# Substitutions in a nanobody against a putative Se/S carrier protein

The target is a putative Se/S carrier protein-like domain-containing protein from Bombilactobacillus mellifer, possibly just one domain of it.

Target sequence: MGNDFGLVVFDSTHAAIQTQTLFEQAQLKNRMLTTPGNLSAGCGLSIYFDLADLAQITRLLQQQQVTYRALYQVHKDGLHSQYQLIKNEVRG

The site spans helical target residues L54, A55, T58, R59 and Q62, strand residues Q73 and Q84 to K87, and loop residues L51 and A52.

Starting nanobody: QVQLVESGGGLVQPRGSLRLSCAASGFIDEFYFMSWYRQAPGKEREMVSTIIIRINITNYSDSVKGRFTISRDNAKNTVYLHMNSLKPEDTAVYYCNAYSERGDPWGQGTQVTVSS

In silico complex, binder last:
Amino acid sequence: MGNDFGLVVFDSTHAAIQTQTLFEQAQLKNRMLTTPGNLSAGCGLSIYFDLADLAQITRLLQQQQVTYRALYQVHKDGLHSQYQLIKNEVRG
Amino acid sequence: QVQLVESGGGLVQPRGSLRLSCAASGFIDEFYFMSWYRQAPGKEREMVSTIIIRINITNYSDSVKGRFTISRDNAKNTVYLHMNSLKPEDTAVYYCNAYSERGDPWGQGTQVTVSS
């Protein structure tokens, strides 16, 4: 049961697409999603990731200098989702 | 940069238990998350467990789920890996790692050997 997962939120459609490509190349579980409204982001795109991959995901994004808005832990409880901030990222 | 020092490794029999410690030279509350990794001879380093510091959420690889527990002691600026039901395939050098705004330091590693 994957009721807990990670979400990377983007301000840029380019960064979101770049990230999905990187995750696919690294064979990391991912899915492009519409950013939940309460997380507010410029482009409205986010990518799901497995929290077990958190360290690998963050290192990959750092190494490739990908700009993203934030990383969240998400807990899904039926119809309701709870979001907890892991990190705000500010590009350089 | 904050330094991490692992300890507590050793030789242990199968089905035994061991506790690893990762002591930080600074406050662990400054980290986004801390992880344990391991590397067996001839294998790539793999993630074992992660703790997200601010929200105290833990994660485990499938190979250790149900047997290992990550925890922390903020007063000692230390993260632990409690290993139970140890198997020969758990034999590896165990490393701790942290991710923060100031870098992502690694410890030097501590050897765990599960024999017989």

All structures and binding effects here are computed predictions, not laboratory measurements. Numbering runs sequentially along each chain, not by an antibody scheme. Residues belong to the binder unless marked as the target's. Each mutant is made from and compared with the incumbent, the best design so far.

## F33L and I57Y

Problem: What follows from F33L in CDR1 and I57Y in CDR2?

Solution: Predicted affinity decreases. One aromatic ring is removed and another added, but neither the start nor the mutant docks convincingly, so contacts offer no explanation.

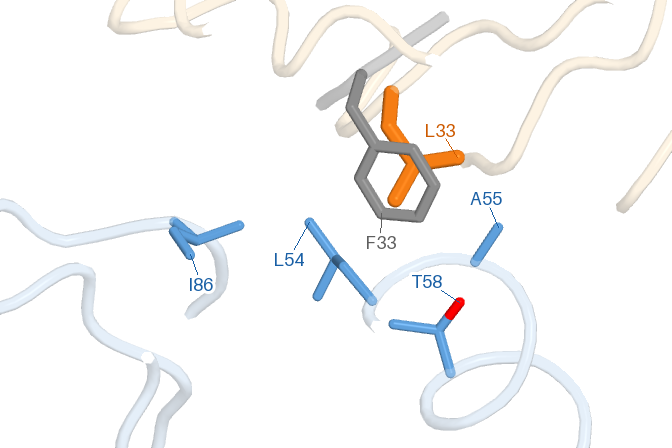
F33L near target L54, A55 and T58, with the old side chain gray, the new orange and target residues blue. Dashes in these pictures mark polar contacts in a single prediction; some don't hold up in repeat predictions, and the text doesn't count them.

## Y99N and E101D

Problem: How does CDR3 respond to Y99N and E101D?

Solution: Predicted affinity increases greatly, and this mutant becomes the incumbent. A credible pose appears, with N99 hydrogen bonding to target K87 and D101 grazing it. An amide and an acid plausibly suit that positive lysine, though their contributions cannot be separated.

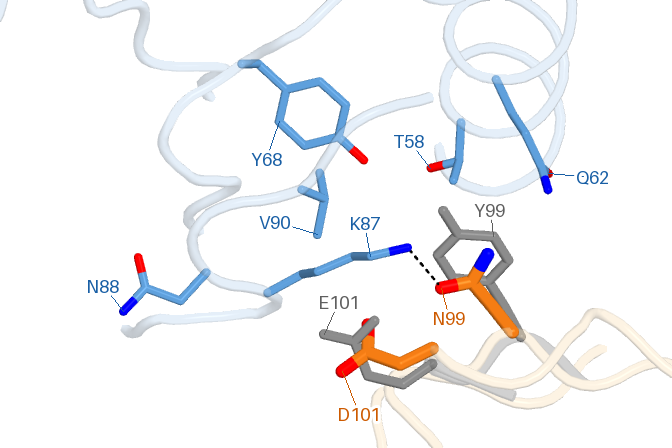
Y99N and E101D near target T58, Q62 and K87.

## R54A and N99Y

Problem: What happens with R54A in CDR2 and N99Y in CDR3?

Solution: Predicted affinity decreases. A54 loses arginine's light touch on target L85, and framework M47 leaves target A52. Y99 trades the hydrogen bond to target K87 for packing against target T58 and K87. D101 gains a salt bridge to that lysine, apparently insufficient compensation.

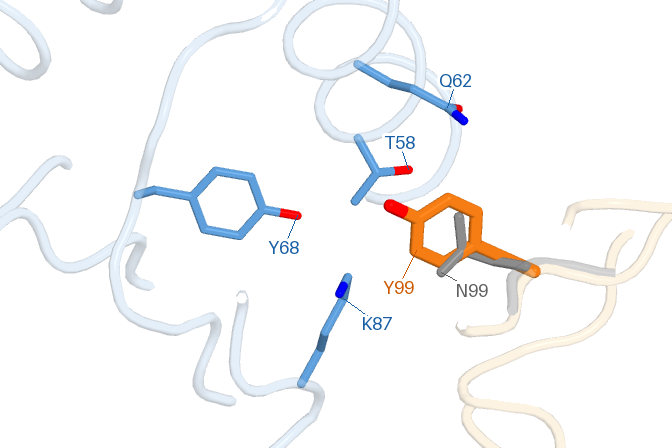
N99Y near target T58, Q62 and K87.

## Y32E, R54M and N59R

Problem: What do Y32E in CDR1, and R54M and N59R in CDR2, do together?

Solution: Predicted affinity decreases sharply, and no reliable pose remains. Previously Y32 lay against target K87, R54 grazed target L85, and N59 met target L51. Losing the ring or placing a long, charged arginine beside leucine could each be costly.

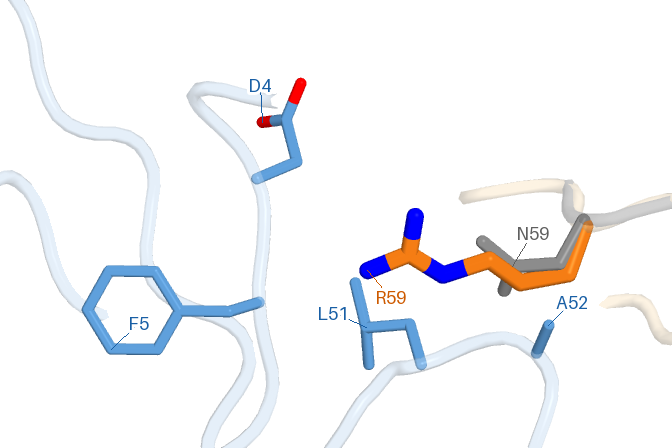
N59R, laid onto the earlier design's pose, near target F5, L51 and A52.

## F33L and N99Y

Problem: How does F33L fare alongside N99Y?

Solution: The decrease in predicted affinity is large, and docking becomes uncertain. F33 covered target L54, A55 and T58, while N99 bonded to target K87. The smaller leucine may cover that largely nonpolar helix face less well.

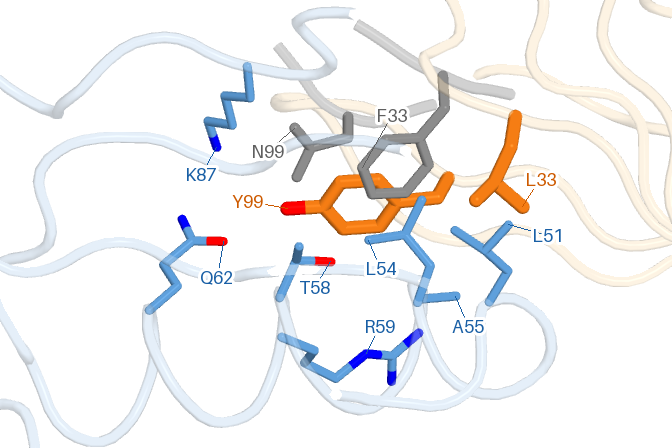
F33L and N99Y near target L54, A55, T58 and K87.

## F33Y and D101L

Problem: What comes of F33Y in CDR1 with D101L in CDR3?

Solution: Predicted affinity decreases steeply, with no dependable pose. Tyrosine adds a hydroxyl to the ring that lay on target L54 and A55, while leucine removes the negative charge beside target K87. Either mismatch might be responsible.

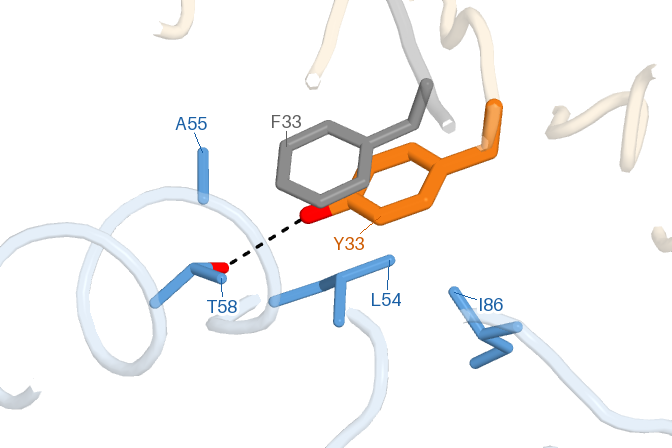
F33Y near target L54, A55 and T58.

## Y32F, I57G and N59T

Problem: What results from Y32F in CDR1 plus I57G and N59T in CDR2?

Solution: Predicted affinity increases, giving a new incumbent. F32 still rests against target K87, so that contact needs no hydroxyl. G57 gives up a marginal contact with target Q73, while R54 settles against target L85. T59 reaches target A52 as well as L51, perhaps because threonine's methyl group suits these nonpolar neighbours. No single substitution can be credited here.

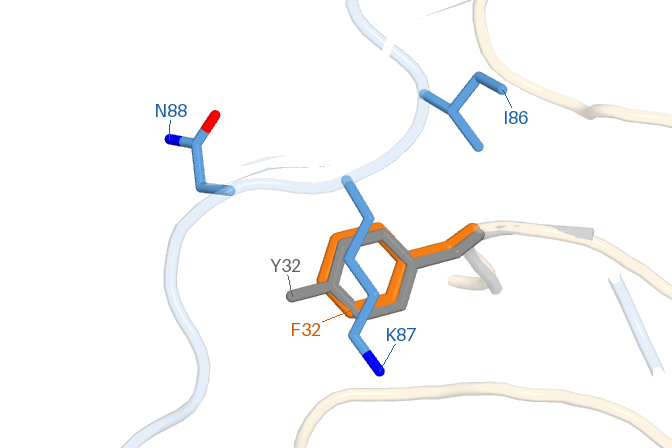
Y32F near target I86, K87 and N88.

## T59N and N99Y

Problem: What if T59N and N99Y restore two starting residues?

Solution: Predicted affinity decreases substantially. N59 keeps target L51 but loses target A52, and Y99 lies against target K87 without the hydrogen bond. These losses seem to outweigh a new salt bridge from CDR3's D104 to target R59.

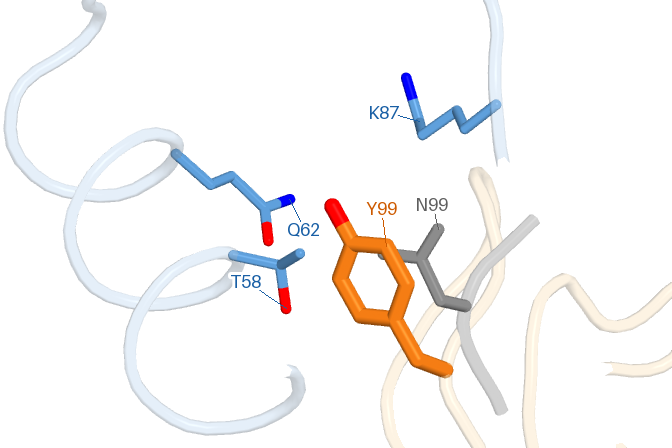
N99Y near target T58, Q62 and K87.

## F33L, T59N and N99Y

Problem: How does the combination of F33L, T59N and N99Y perform?

Solution: Predicted affinity decreases markedly. L33 keeps target L54 and A55 but loses T58, and N59 loses target A52. Y99 instead contacts target T58 and R59, hydrogen bonding to the target's T58 backbone and Q62. D101 and D104 form salt bridges with target K87 and R59 respectively. The extra polar contacts apparently cannot replace the lost packing.

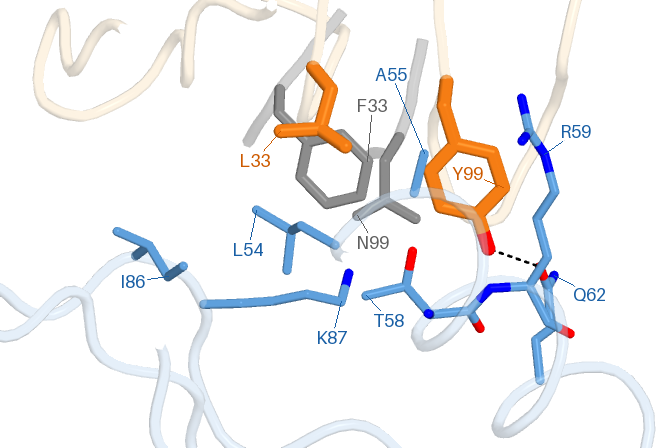
F33L and N99Y near target L54, T58, R59 and Q62.

## F32H, R54Y and N97D

Problem: What do F32H, R54Y and N97D, one in each CDR, achieve?

Solution: Predicted affinity decreases heavily, leaving no trustworthy pose. F32 lay against target K87, R54 against target L85, and N97 hydrogen bonded to target R59. Aspartate might seem suited to arginine, but the more polar histidine and rigid tyrosine obscure its individual effect.

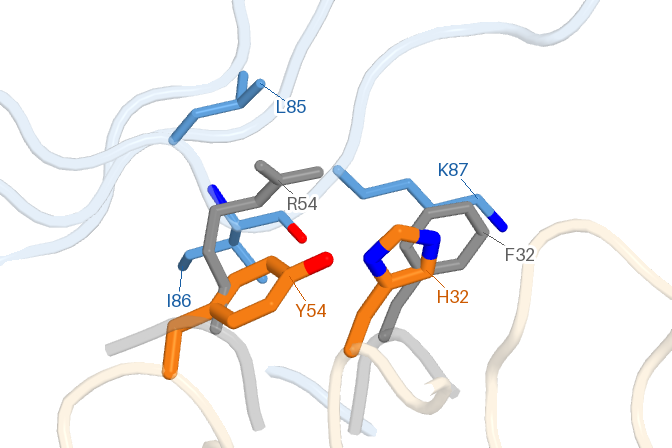
F32H and R54Y near target L85, I86 and K87.

## D29S and F33L

Problem: What is the effect of D29S and F33L, both in CDR1?

Solution: Predicted affinity decreases. Position 29 makes no lasting contact either way, and L33 keeps phenylalanine's partners, target L54, A55 and T58. N99 even gains a hydrogen bond to target Q62, and D104 a salt bridge to target R59. These contacts do not explain the decline.

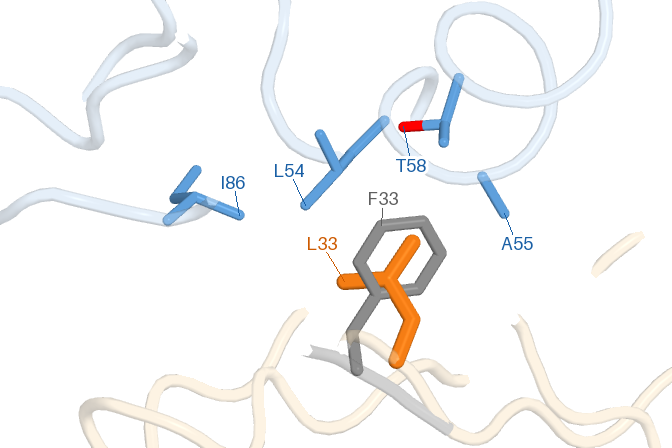
F33L near target L54, A55 and T58.

## D29S, T59N and N99Y

Problem: What happens when D29S accompanies T59N and N99Y?

Solution: A large decrease in predicted affinity follows, as it does without D29S. S29 stays clear of the target, N59 loses target A52, and Y99 swaps the hydrogen bond for packing against target T58 and K87. D104 again pairs with target R59.

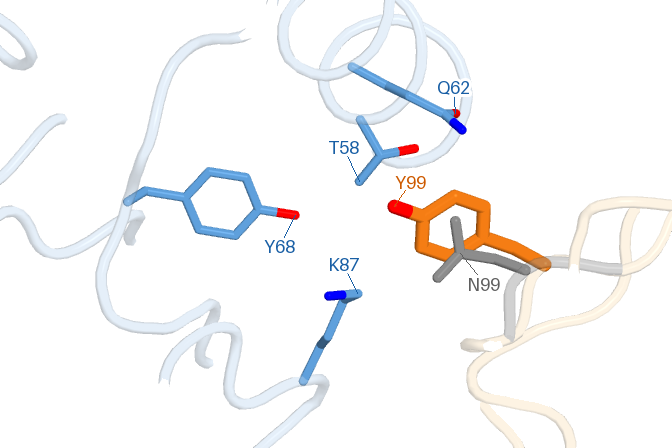
N99Y near target T58, Q62 and K87.

## F33A and I52R

Problem: How do F33A in CDR1 and I52R in CDR2 fare?

Solution: Predicted affinity decreases drastically, and the pose becomes unreliable. F33 and I52 both contacted target L54, with I52 also reaching target I86. Removing the ring and introducing a charge probably spoils this hydrophobic cluster.

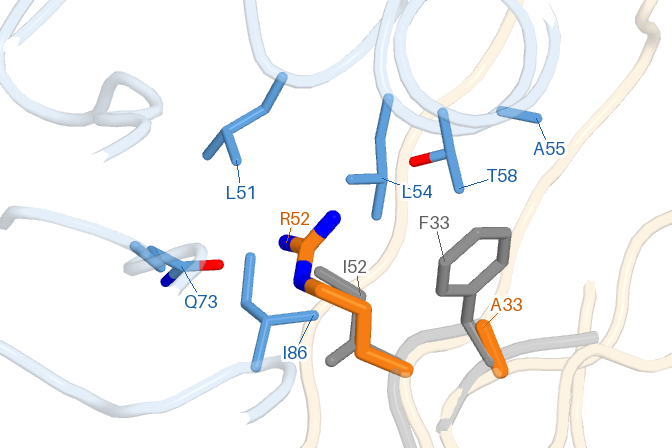
I52R and F33A, laid onto the earlier design's pose, near target L54, A55 and I86.

## D29S and N99Y

Problem: What do D29S and N99Y do with T59 retained?

Solution: Predicted affinity decreases. S29 makes no lasting contact, Y99 again trades the hydrogen bond for packing against target T58 and K87, and D104 pairs with target R59. The decline is milder than in the otherwise identical mutant carrying T59N, which supports threonine at position 59.

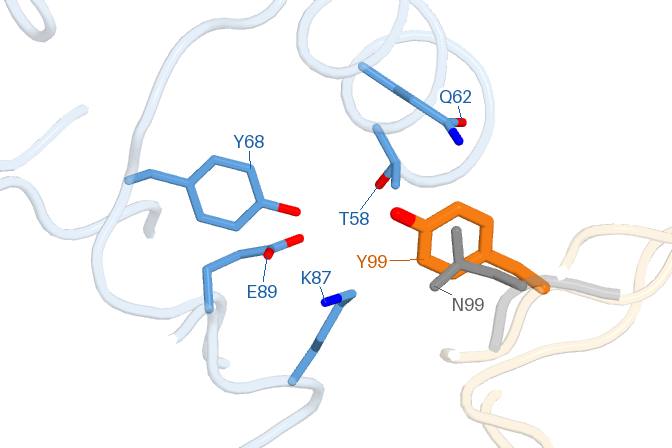
N99Y near target T58, Q62 and K87.

## N99Y and G103E

Problem: What follows from pairing N99Y with G103E in CDR3?

Solution: Predicted affinity increases, and this mutant takes over as the incumbent. Y99 leaves target K87 to lie along target T58, R59 and Q62, hydrogen bonding to the last. D101 forms a salt bridge with target K87, D104 forms one with target R59, and T59 hydrogen bonds to the backbone of target A52.

Position 103 makes no lasting contact before or after. Since N99Y loses with its earlier partners, E103 may help indirectly, by restricting the loop or adding negative charge near a basic surface.

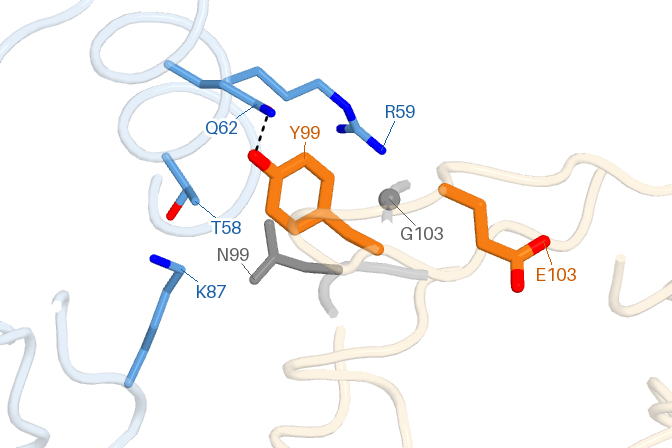
N99Y and G103E near target T58, R59, Q62 and K87.

## I52Y and R54V

Problem: How does CDR2 respond to I52Y and R54V?

Solution: Predicted affinity decreases severely, and no convincing pose survives. I52 fitted against target L54 and I86, where tyrosine may be too bulky. R54 lay on target L85 and hydrogen bonded to its backbone, a bond valine's side chain cannot make.

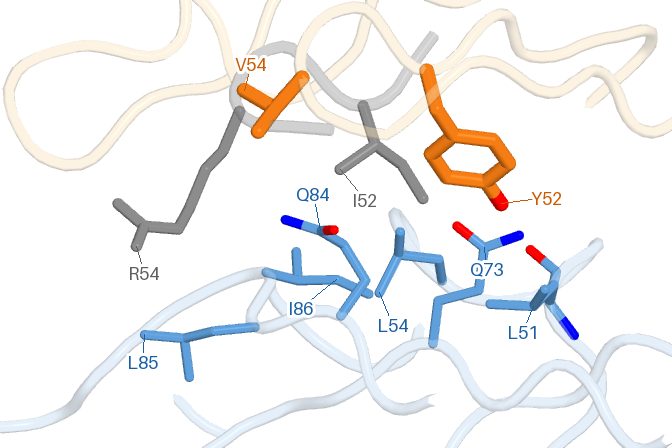
I52Y and R54V near target L54, L85 and I86.

## T59N and Y99F

Problem: What results from T59N with Y99F?

Solution: Predicted affinity decreases considerably. N59 retains target L51 but loses both packing and the backbone hydrogen bond at target A52. F99 still covers target T58, R59 and Q62 but lacks the hydroxyl to bond with the glutamine. Both losses may contribute.

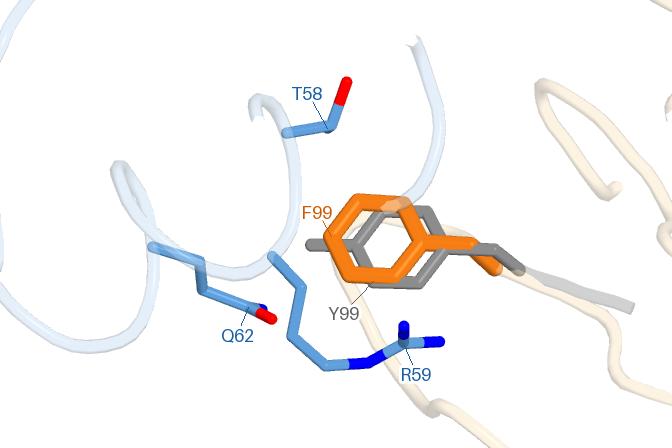
Y99F near target T58, R59 and Q62.

## Y99R and D104W

Problem: What do Y99R and D104W do in CDR3?

Solution: Predicted affinity decreases strongly, with no credible pose. Arginine replaces the ring that lay along target T58, R59 and Q62, and tryptophan removes the acid paired with target R59. Charge repulsion and the lost salt bridge are plausible causes.

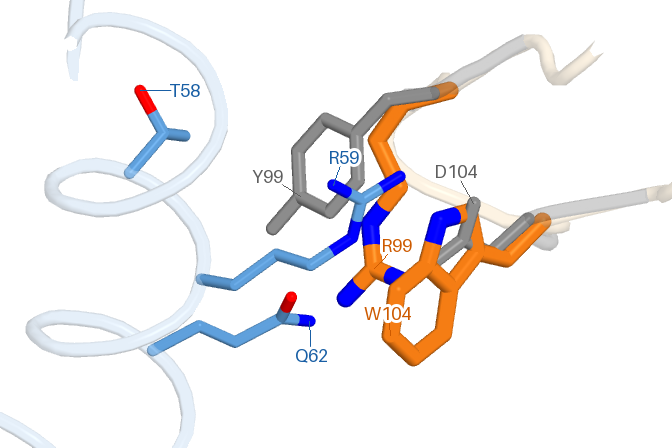
Y99R and D104W, laid onto the earlier design's pose, near target T58, R59 and Q62.

## What this target wants from a binder

The best design is the N99Y and G103E mutant. Relative to the start it carries Y32F, I57G, N59T, E101D and G103E, with Y99 restored. Its predicted affinity is far higher, and its modelled interface is moderately confident.

Final nanobody: QVQLVESGGGLVQPRGSLRLSCAASGFIDEFFFMSWYRQAPGKEREMVSTIIIRINGTTYSDSVKGRFTISRDNAKNTVYLHMNSLKPEDTAVYYCNAYSDREDPWGQGTQVTVSS

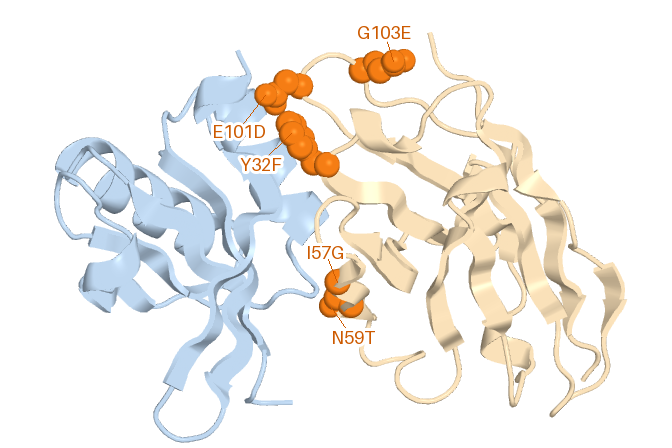
The final complex, with the target pale blue, the binder pale orange and side chains differing from the start as orange spheres.

The predictions favor a hydrophobic centre: F33 on target L54, A55 and T58, and I52 against target L54 and I86. Small T59 fits target L51 and A52, with framework M47 alongside. On the target's strands, F32 meets K87, long R54 reaches L85 and its backbone, and I55 contacts Q73 and Q84.

Around this centre, they favor acids and hydrogen bonding groups: D101 for target K87, and D104, N97 and framework Y37 for target R59. Tyrosine at 99 suits target Q62, but comes out ahead of asparagine only alongside E103.

The predictions argue against returning to N59, replacing F33, placing charge or bulk at 52, swapping out R54, and removing the CDR3 acids. Most of these cautions rest on combined substitutions, so individual effects remain uncertain.